Side-chain replacements in a minibinder against a bacterial C_GCAxxG_C_C family protein

The starting design is a 66-residue minibinder that rests two helices against a bacterial protein of the C_GCAxxG_C_C family. No assay stands behind what follows: all structures and effects on binding are model predictions.

Target: MNHEEKALTYFSNNFNCAQAVFASFAPDFGIDEELALKLATELGGGARCGQLCGAVSGALMVLGLKYGNSHSGDKEEISKAISVAVEFNKRFCERNNSVVCKELLGYDLSIPEQNKKIREKNLFTSICPKMVEDATEIVEQLLTETDNQ

Starting design: GSEEEKEKEKEKLQKKQIKLFRKAHRLHRELDKSDDEDEKAELAKEIAEVNQEIKENMQKMYDVAN

The two are predicted to dock like this:
Amino acid sequence: MNHEEKALTYFSNNFNCAQAVFASFAPDFGIDEELALKLATELGGGARCGQLCGAVSGALMVLGLKYGNSHSGDKEEISKAISVAVEFNKRFCERNNSVVCKELLGYDLSIPEQNKKIREKNLFTSICPKMVEDATEIVEQLLTETDNQ
Amino acid sequence: GSEEEKEKEKEKLQKKQIKLFRKAHRLHRELDKSDDEDEKAELAKEIAEVNQEIKENMQKMYDVAN
């Protein structure tokens, strides 16, 4: 399965958007599935407060594995990491008009009454799989483009 | 064998699920763009039907795995 199929399979198995995106790439970086799912658990639901979309969070974690800063004071690592994150966010917003969970859904899932409306309107299954697909595709693009440089 | 048949069924169900997710999103987009109340009501019914299929397909995926 390619990364998009893996991510949607995780999402179909009741994992959140962040787990779906991150766990689909994590083995490519030597991170086992259980650790990947644990690391991304709390980033679902826009970090449980309707903020940054879980699929975006998971994607940024993947990009961090490849381009992340791990050496104190390394300005080149930091600059590259920021550049990649900014480009990801730009492309995701071009497709979806926001990176914020509650803006993408139109409701704040952390508010019980609004969460009920999301479920009644089936927005978790009508919107979030598209966010997972887009995030996964953009990560693939960025990984490929950078590897060719 | 029986394990190979389970794996083929899982793949079939997952491909169906991806198609259902994409259909649900397309219908949601059509609902958001509509300003005709009768059309919006029909689209809401279609979305509910697709989401029922999503739930049923998820149950089948669970049953094949167990």

On the binder's first helix, Gln14 hydrogen-bonds to target Thr9, Ile18 lies against target Glu5 and Leu8, and Phe21 meets target Phe11, Thr125 and Pro129. Binder Arg22 forms a salt bridge with target Glu133, while binder Ala24, His25 and His28 gather around target Ser126. On the second helix, Asn51 and Ile54 meet target Thr125, and Met61 touches target Ser12.

Each candidate is made from, and compared with, the parent sequence, meaning the best design up to that point. Replacements are always in the binder.

Candidate 1. Carrying A24L and A48L, the binder is predicted to interact far more weakly than the parent sequence. The alanines sit against target Ser126 and at the edge of target Asn122, respectively. With leucines, no reliable binding arrangement emerges. Crowding is a plausible cause, although either position could be responsible.

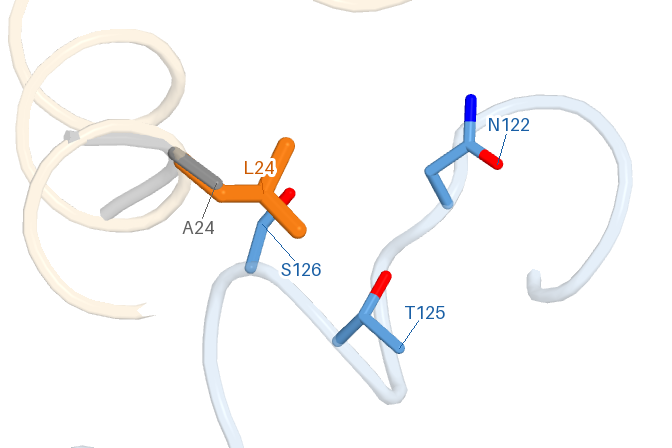
A24L overlaid on the parent pose near target Asn122, Thr125 and Ser126, with the old side chain gray, the new one orange and target residues blue. Throughout, dashed lines are the polar contacts of just the one model drawn; the discussion ignores those that don't recur across predictions.

Candidate 2. With A24N, H25G and M58K, predicted affinity falls. Binder Asn24 adds hydrogen bonds to target Thr125, and Lys58 bonds to target Asn14, which methionine only grazed. Gly25, however, gives up the histidine's contact with target Lys130 and most of that with Ser126. This lost surface, and glycine's tendency to loosen helices, may outweigh the new bonds.

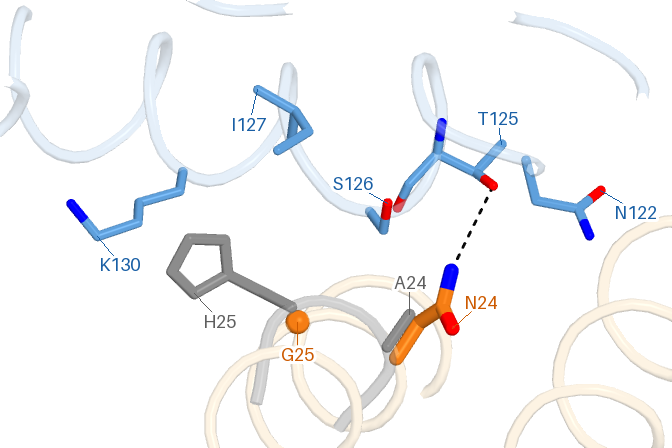
A24N and H25G beside target Thr125, Ser126 and Lys130.

Candidate 3. The I18V, F21L form is predicted to grip the target far less tightly, and its placement is uncertain. Both replacements stay hydrophobic but shrink side chains that covered target Glu5 and Leu8 and the patch of Phe11, Thr125 and Pro129. Greasy character alone appears insufficient here; shape probably matters too.

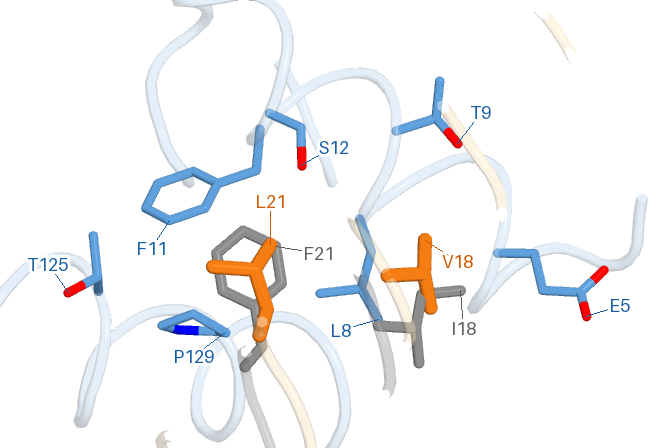
F21L and I18V with target Glu5, Leu8, Phe11, Thr125 and Pro129.

Candidate 4. For Q14N, F21W and I47A, the computed consequence is a loss in binding. Binder Asn14 hydrogen-bonds to target Ser12 instead of Thr9, and Ala47 drops the isoleucine's faint contacts around target Asn122. Trp21 keeps the phenylalanine's partners and also reaches target Leu8 and Ser12, so a broader footprint does not ensure a better result.

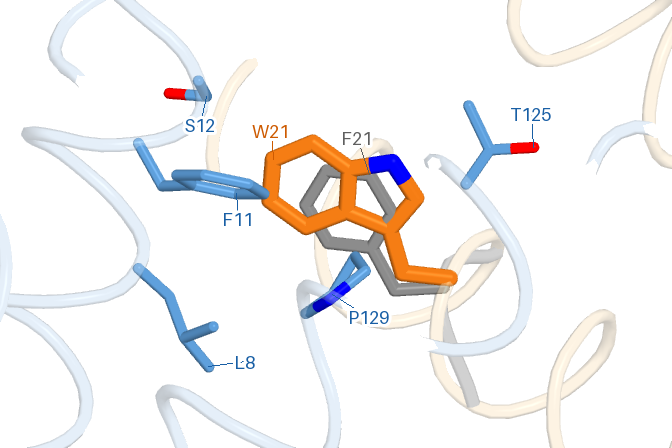
F21W among target Leu8, Phe11, Ser12, Thr125 and Pro129.

Candidate 5. Carrying I18R and F21Y, the binder forms a much weaker predicted interaction, with no dependable pose. The replacements bring a charge to the site beside target Leu8 and a hydroxyl to the site beside target Phe11 and Pro129. Burying polar groups on this largely nonpolar surface may be costly.

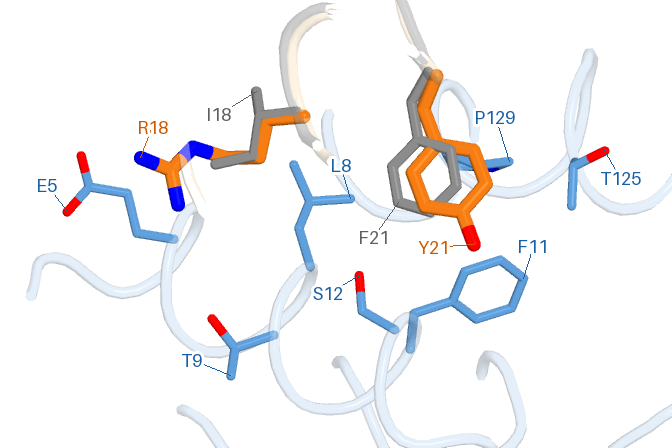
F21Y and I18R overlaid on the parent pose near target Glu5, Leu8, Phe11 and Pro129.

Candidate 6. With H28N, A48T and N51H, modelled affinity falls sharply. Binder Asn28 keeps target Ser126 but loses the histidine's contact with Ile127, and Thr48 finds no lasting partner. His51 preserves the hydrogen bond to target Thr125 and lies against Asn122 and Ser126, but binder Ile54 comes away from Thr125. The rigid ring may disturb that neighboring fit.

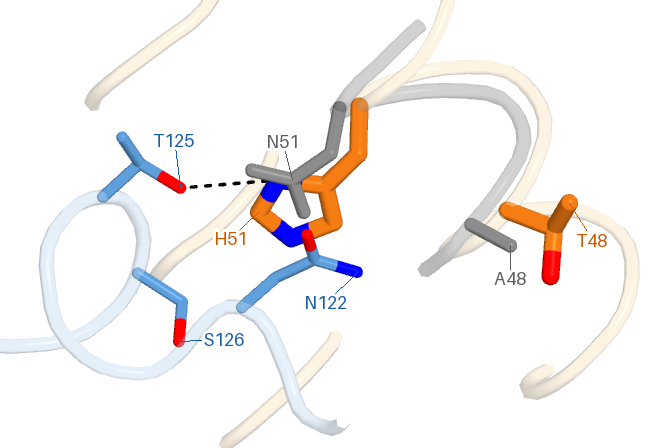
N51H and A48T near target Asn122, Thr125 and Ser126.

Candidate 7. The N51Q, M58K form is expected to grip the target more tightly, and it becomes the parent sequence. Binder Gln51 retains the asparagine's contacts with target Asn122 and Thr125 and adds a hydrogen bond to Ser126, presumably through its longer reach. Lys58 again bonds to target Asn14, while binder Ala24 eases off Ser126. Either replacement, or both, may account for the gain.

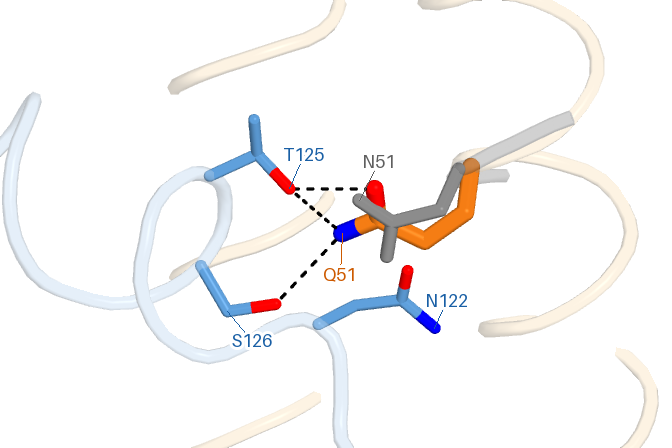
N51Q beside target Asn122, Thr125 and Ser126.

Candidate 8. Q17F and H28F together bring a large predicted loss, and the complex cannot be modelled with confidence. In the parent sequence, Gln17 touches target Ser12, and His28 touches target Ser126 and Ile127. Purely hydrophobic rings may be poor partners for these serines.

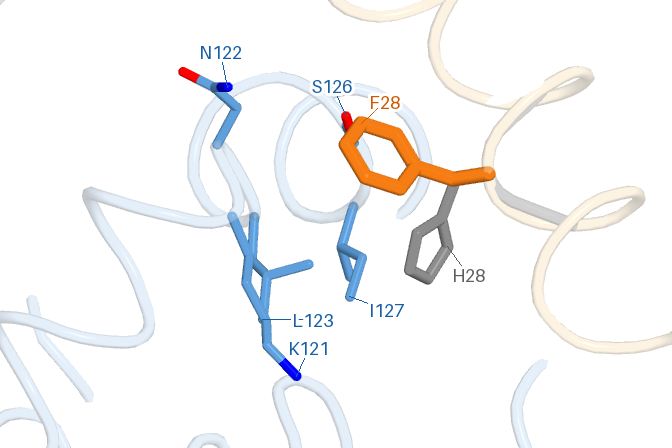
H28F overlaid on the parent pose near target Leu123, Ser126 and Ile127.

Candidate 9. Carrying I18K, Q51M and I54V, the binder is predicted to interact far more weakly and has no well-defined position. Lysine puts a charge where isoleucine met target Leu8, methionine cannot reproduce the glutamine's bonds to target Thr125 and Ser126, and valine shortens a side chain already marginal at Thr125. Any of these could contribute.

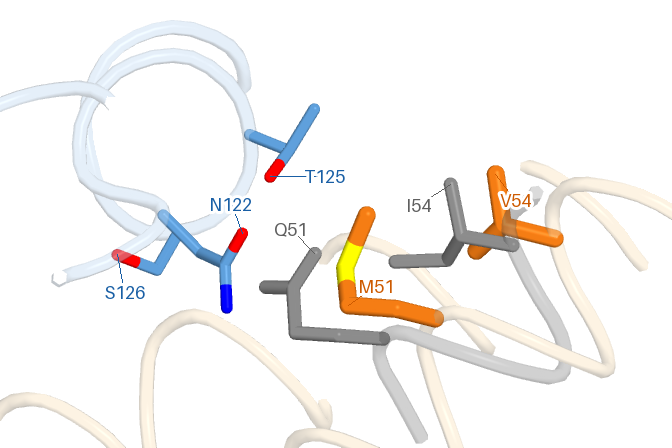
Q51M and I54V near target Asn122, Thr125 and Ser126.

Candidate 10. With I18Y and I54M, predicted affinity drops steeply, again without a trustworthy pose. Methionine replaces only a light contact with target Thr125, whereas tyrosine takes over the site against target Glu5 and Leu8. Together with the valine, arginine and lysine candidates, this suggests that position 18 suits the particular shape of isoleucine.

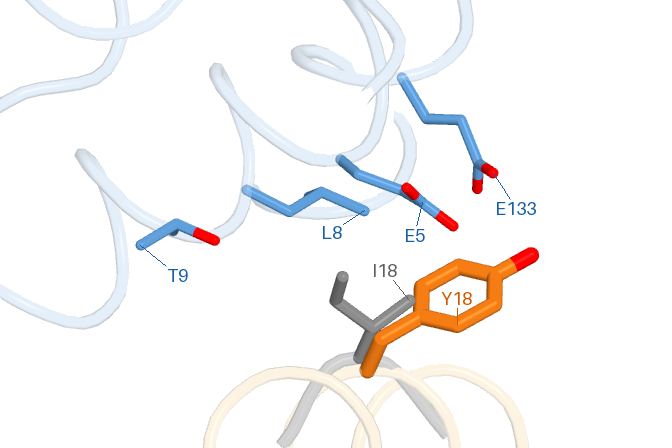
I18Y overlaid on the parent pose near target Glu5, Leu8 and Thr9.

Candidate 11. The I18R, K58I form holds the target far less tightly in the model. The binder shifts: position 18 leaves target Glu5 and Leu8 for Asn122, and position 58 exchanges its bond to target Asn14 for contact with Pro129 and Lys130. Binder His25, His28 and Gln51 each lose an interaction, and the new contacts apparently do not compensate.

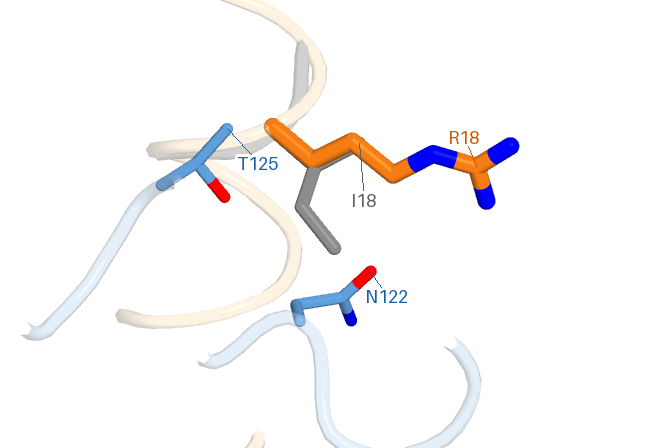
I18R near target Asn122 and Thr125, with the parent binder overlaid on the new pose.

Candidate 12. For K15R and A24L, the computed result is a large loss, with no credible arrangement of the complex. Binder Lys15 has no regular target partner, and arginine keeps its charge. Suspicion therefore falls on Leu24, as in candidate 1: alanine just brushes target Thr125 and Ser126, and there may be no room for leucine.

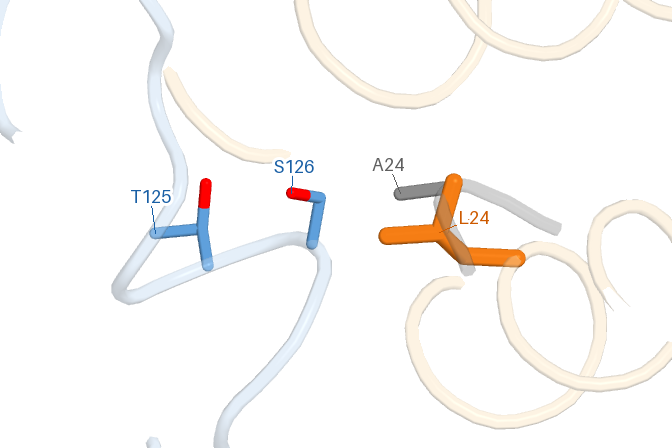
A24L beside target Thr125 and Ser126.

Candidate 13. Carrying F21W and K58A, the binder forms a much weaker predicted interaction. Its Trp21 reaches target Leu8 and hydrogen-bonds to the Thr125 backbone, while Ala58 abandons the bond to target Asn14. The pose moves, giving binder Arg22 a salt bridge to target Glu5 but separating binder Ile18 from Glu5 and His25 from target Ser126. The larger ring, the missing lysine or both may unseat the helices.

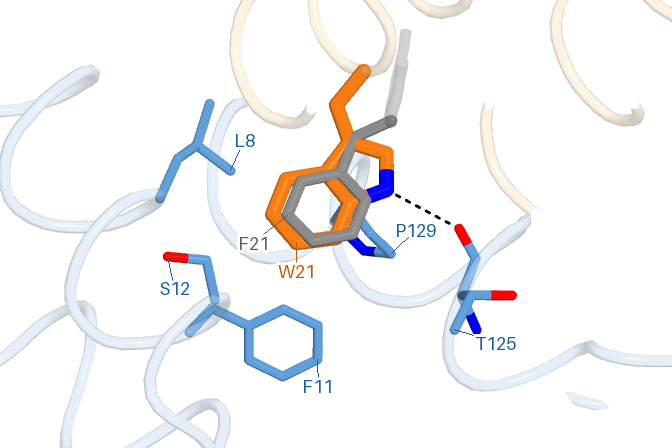
F21W with target Leu8, Phe11, Ser12, Thr125 and Pro129.

Candidate 14. With Q14E, F21Y and H25L, expected affinity falls markedly. Binder Glu14 stays on target Thr9 and gains a hydrogen bond to Asn13, and Tyr21 keeps the phenylalanine's partners. Leu25 retains target Lys130 but loses Ser126, as does the bond from binder Gln51. Binder Ile18 also leaves target Glu5, and His28 leaves target Ile127, suggesting a generally poorer fit.

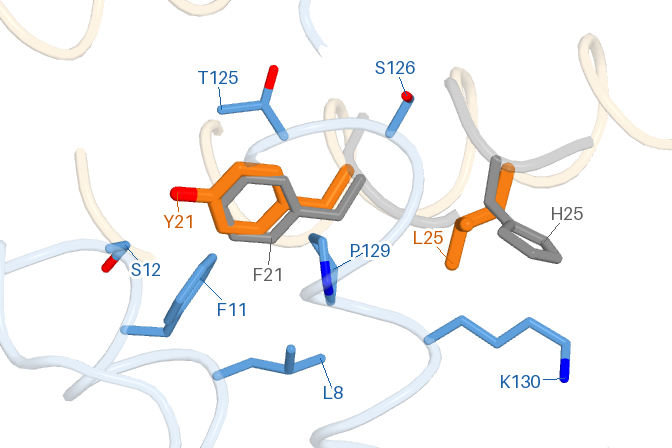
F21Y and H25L near target Phe11, Thr125, Ser126, Pro129 and Lys130.

Candidate 15. The Q14N, H25Y, M61Q form is predicted to grip the target more tightly, and it becomes the parent sequence. Binder Asn14 stays on target Thr9 and adds a hydrogen bond to Asn13. Gln61 bonds to target Ser12, which methionine only skimmed. Tyr25 keeps the histidine's partners, target Ser126 and Lys130, and its larger ring may cover them better. The contributions cannot be separated, and Q14N also appears in the weaker candidate 4.

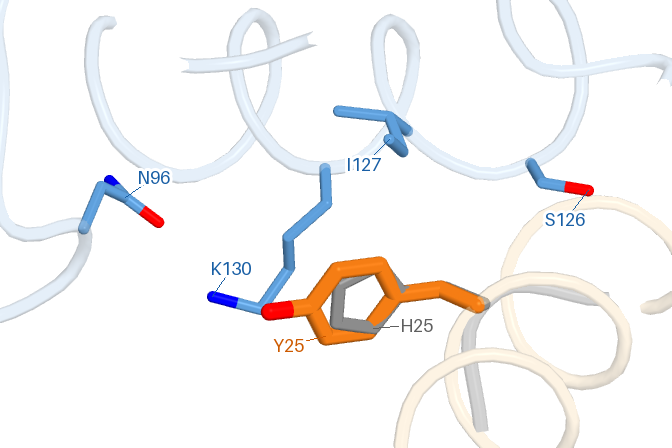
H25Y among target Asn96, Ser126, Ile127 and Lys130.

Candidate 16. Q17L and I54R together produce a large loss in predicted binding. Like the residues they replace, binder Leu17 touches target Ser12 and Arg54 touches target Thr125. The differences lie elsewhere: binder Asn14 loses target Thr9 and Asn13, and Phe21 loses target Thr125, although Ala24 and Lys58 gain contacts. Arginine may intrude beside the phenylalanine, but the local contacts do not explain the result.

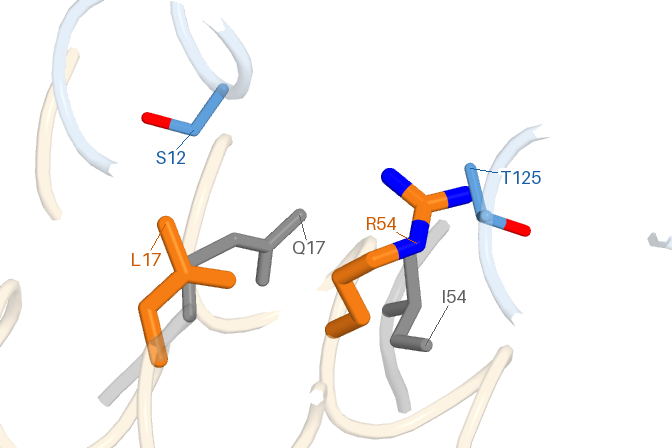
Q17L and I54R with target Ser12 and Thr125.

Candidate 17. Carrying N14H, Q51L and K55E, the binder is predicted to interact far more weakly. Its His14 touches target Met1 and Thr9 but loses the bond to Asn13, and Glu55 loses the lysine's faint contact with target Asn122. Leu51 lies against target Asn122 and Thr125 but cannot hydrogen-bond like glutamine. Binder Phe21 also leaves target Phe11, and Gln61 gives up its bond to target Ser12, which binder Gln17 takes over. The depleted polar network is a likely cause.

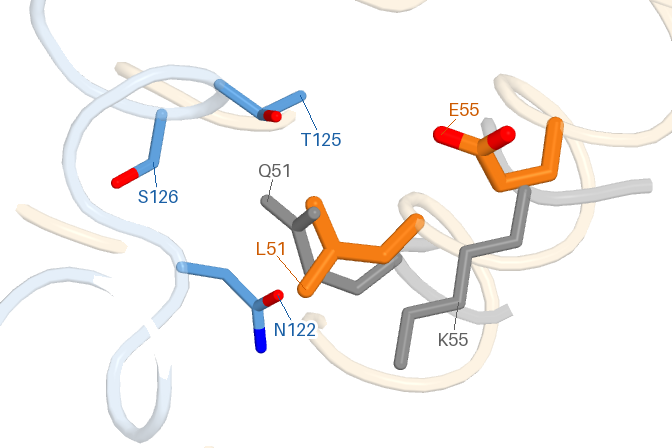
Q51L and K55E near target Asn122, Thr125 and Ser126.

The best design overall is candidate 15, which carries Q14N, H25Y, N51Q, M58K and M61Q. It is predicted to bind far better than the starting design, with a confidently modelled interface.

Final design: GSEEEKEKEKEKLNKKQIKLFRKAYRLHRELDKSDDEDEKAELAKEIAEVQQEIKENKQKQYDVAN

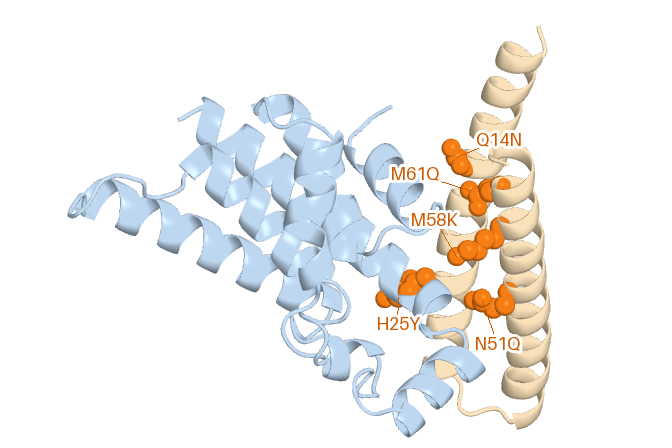
The final complex, with the target pale blue, the binder pale orange and the side chains that differ from the start as orange spheres.

The predictions favor a closely fitted hydrophobic center, with binder Ile18 against target Glu5 and Leu8 and binder Phe21 against target Phe11, Ser12, Thr125 and Pro129. Every candidate altering either position fares worse. Next to it, they favor a small residue at binder position 24 and polar rings at 25 and 28, with tyrosine on target Ser126 and Lys130 and histidine on Ser126 and Ile127. Binder Arg22, never varied, pairs with target Glu133.

Around that center, the predictions favor hydrogen-bonding side chains of suitable reach: binder Gln51 to target Thr125 and Ser126, Lys58 to target Asn14, Gln61 to target Ser12, and Asn14 to target Asn13. They also favor keeping binder Gln17 beside target Ser12 and Ile54 beside target Thr125. They argue against resizing or adding polarity to the central pair, putting bulk at position 24, removing the ring at 25 or 28, and placing nonpolar residues at 17, 51 or 58. Because every candidate combines replacements, these preferences are inferred from recurring patterns rather than from single changes.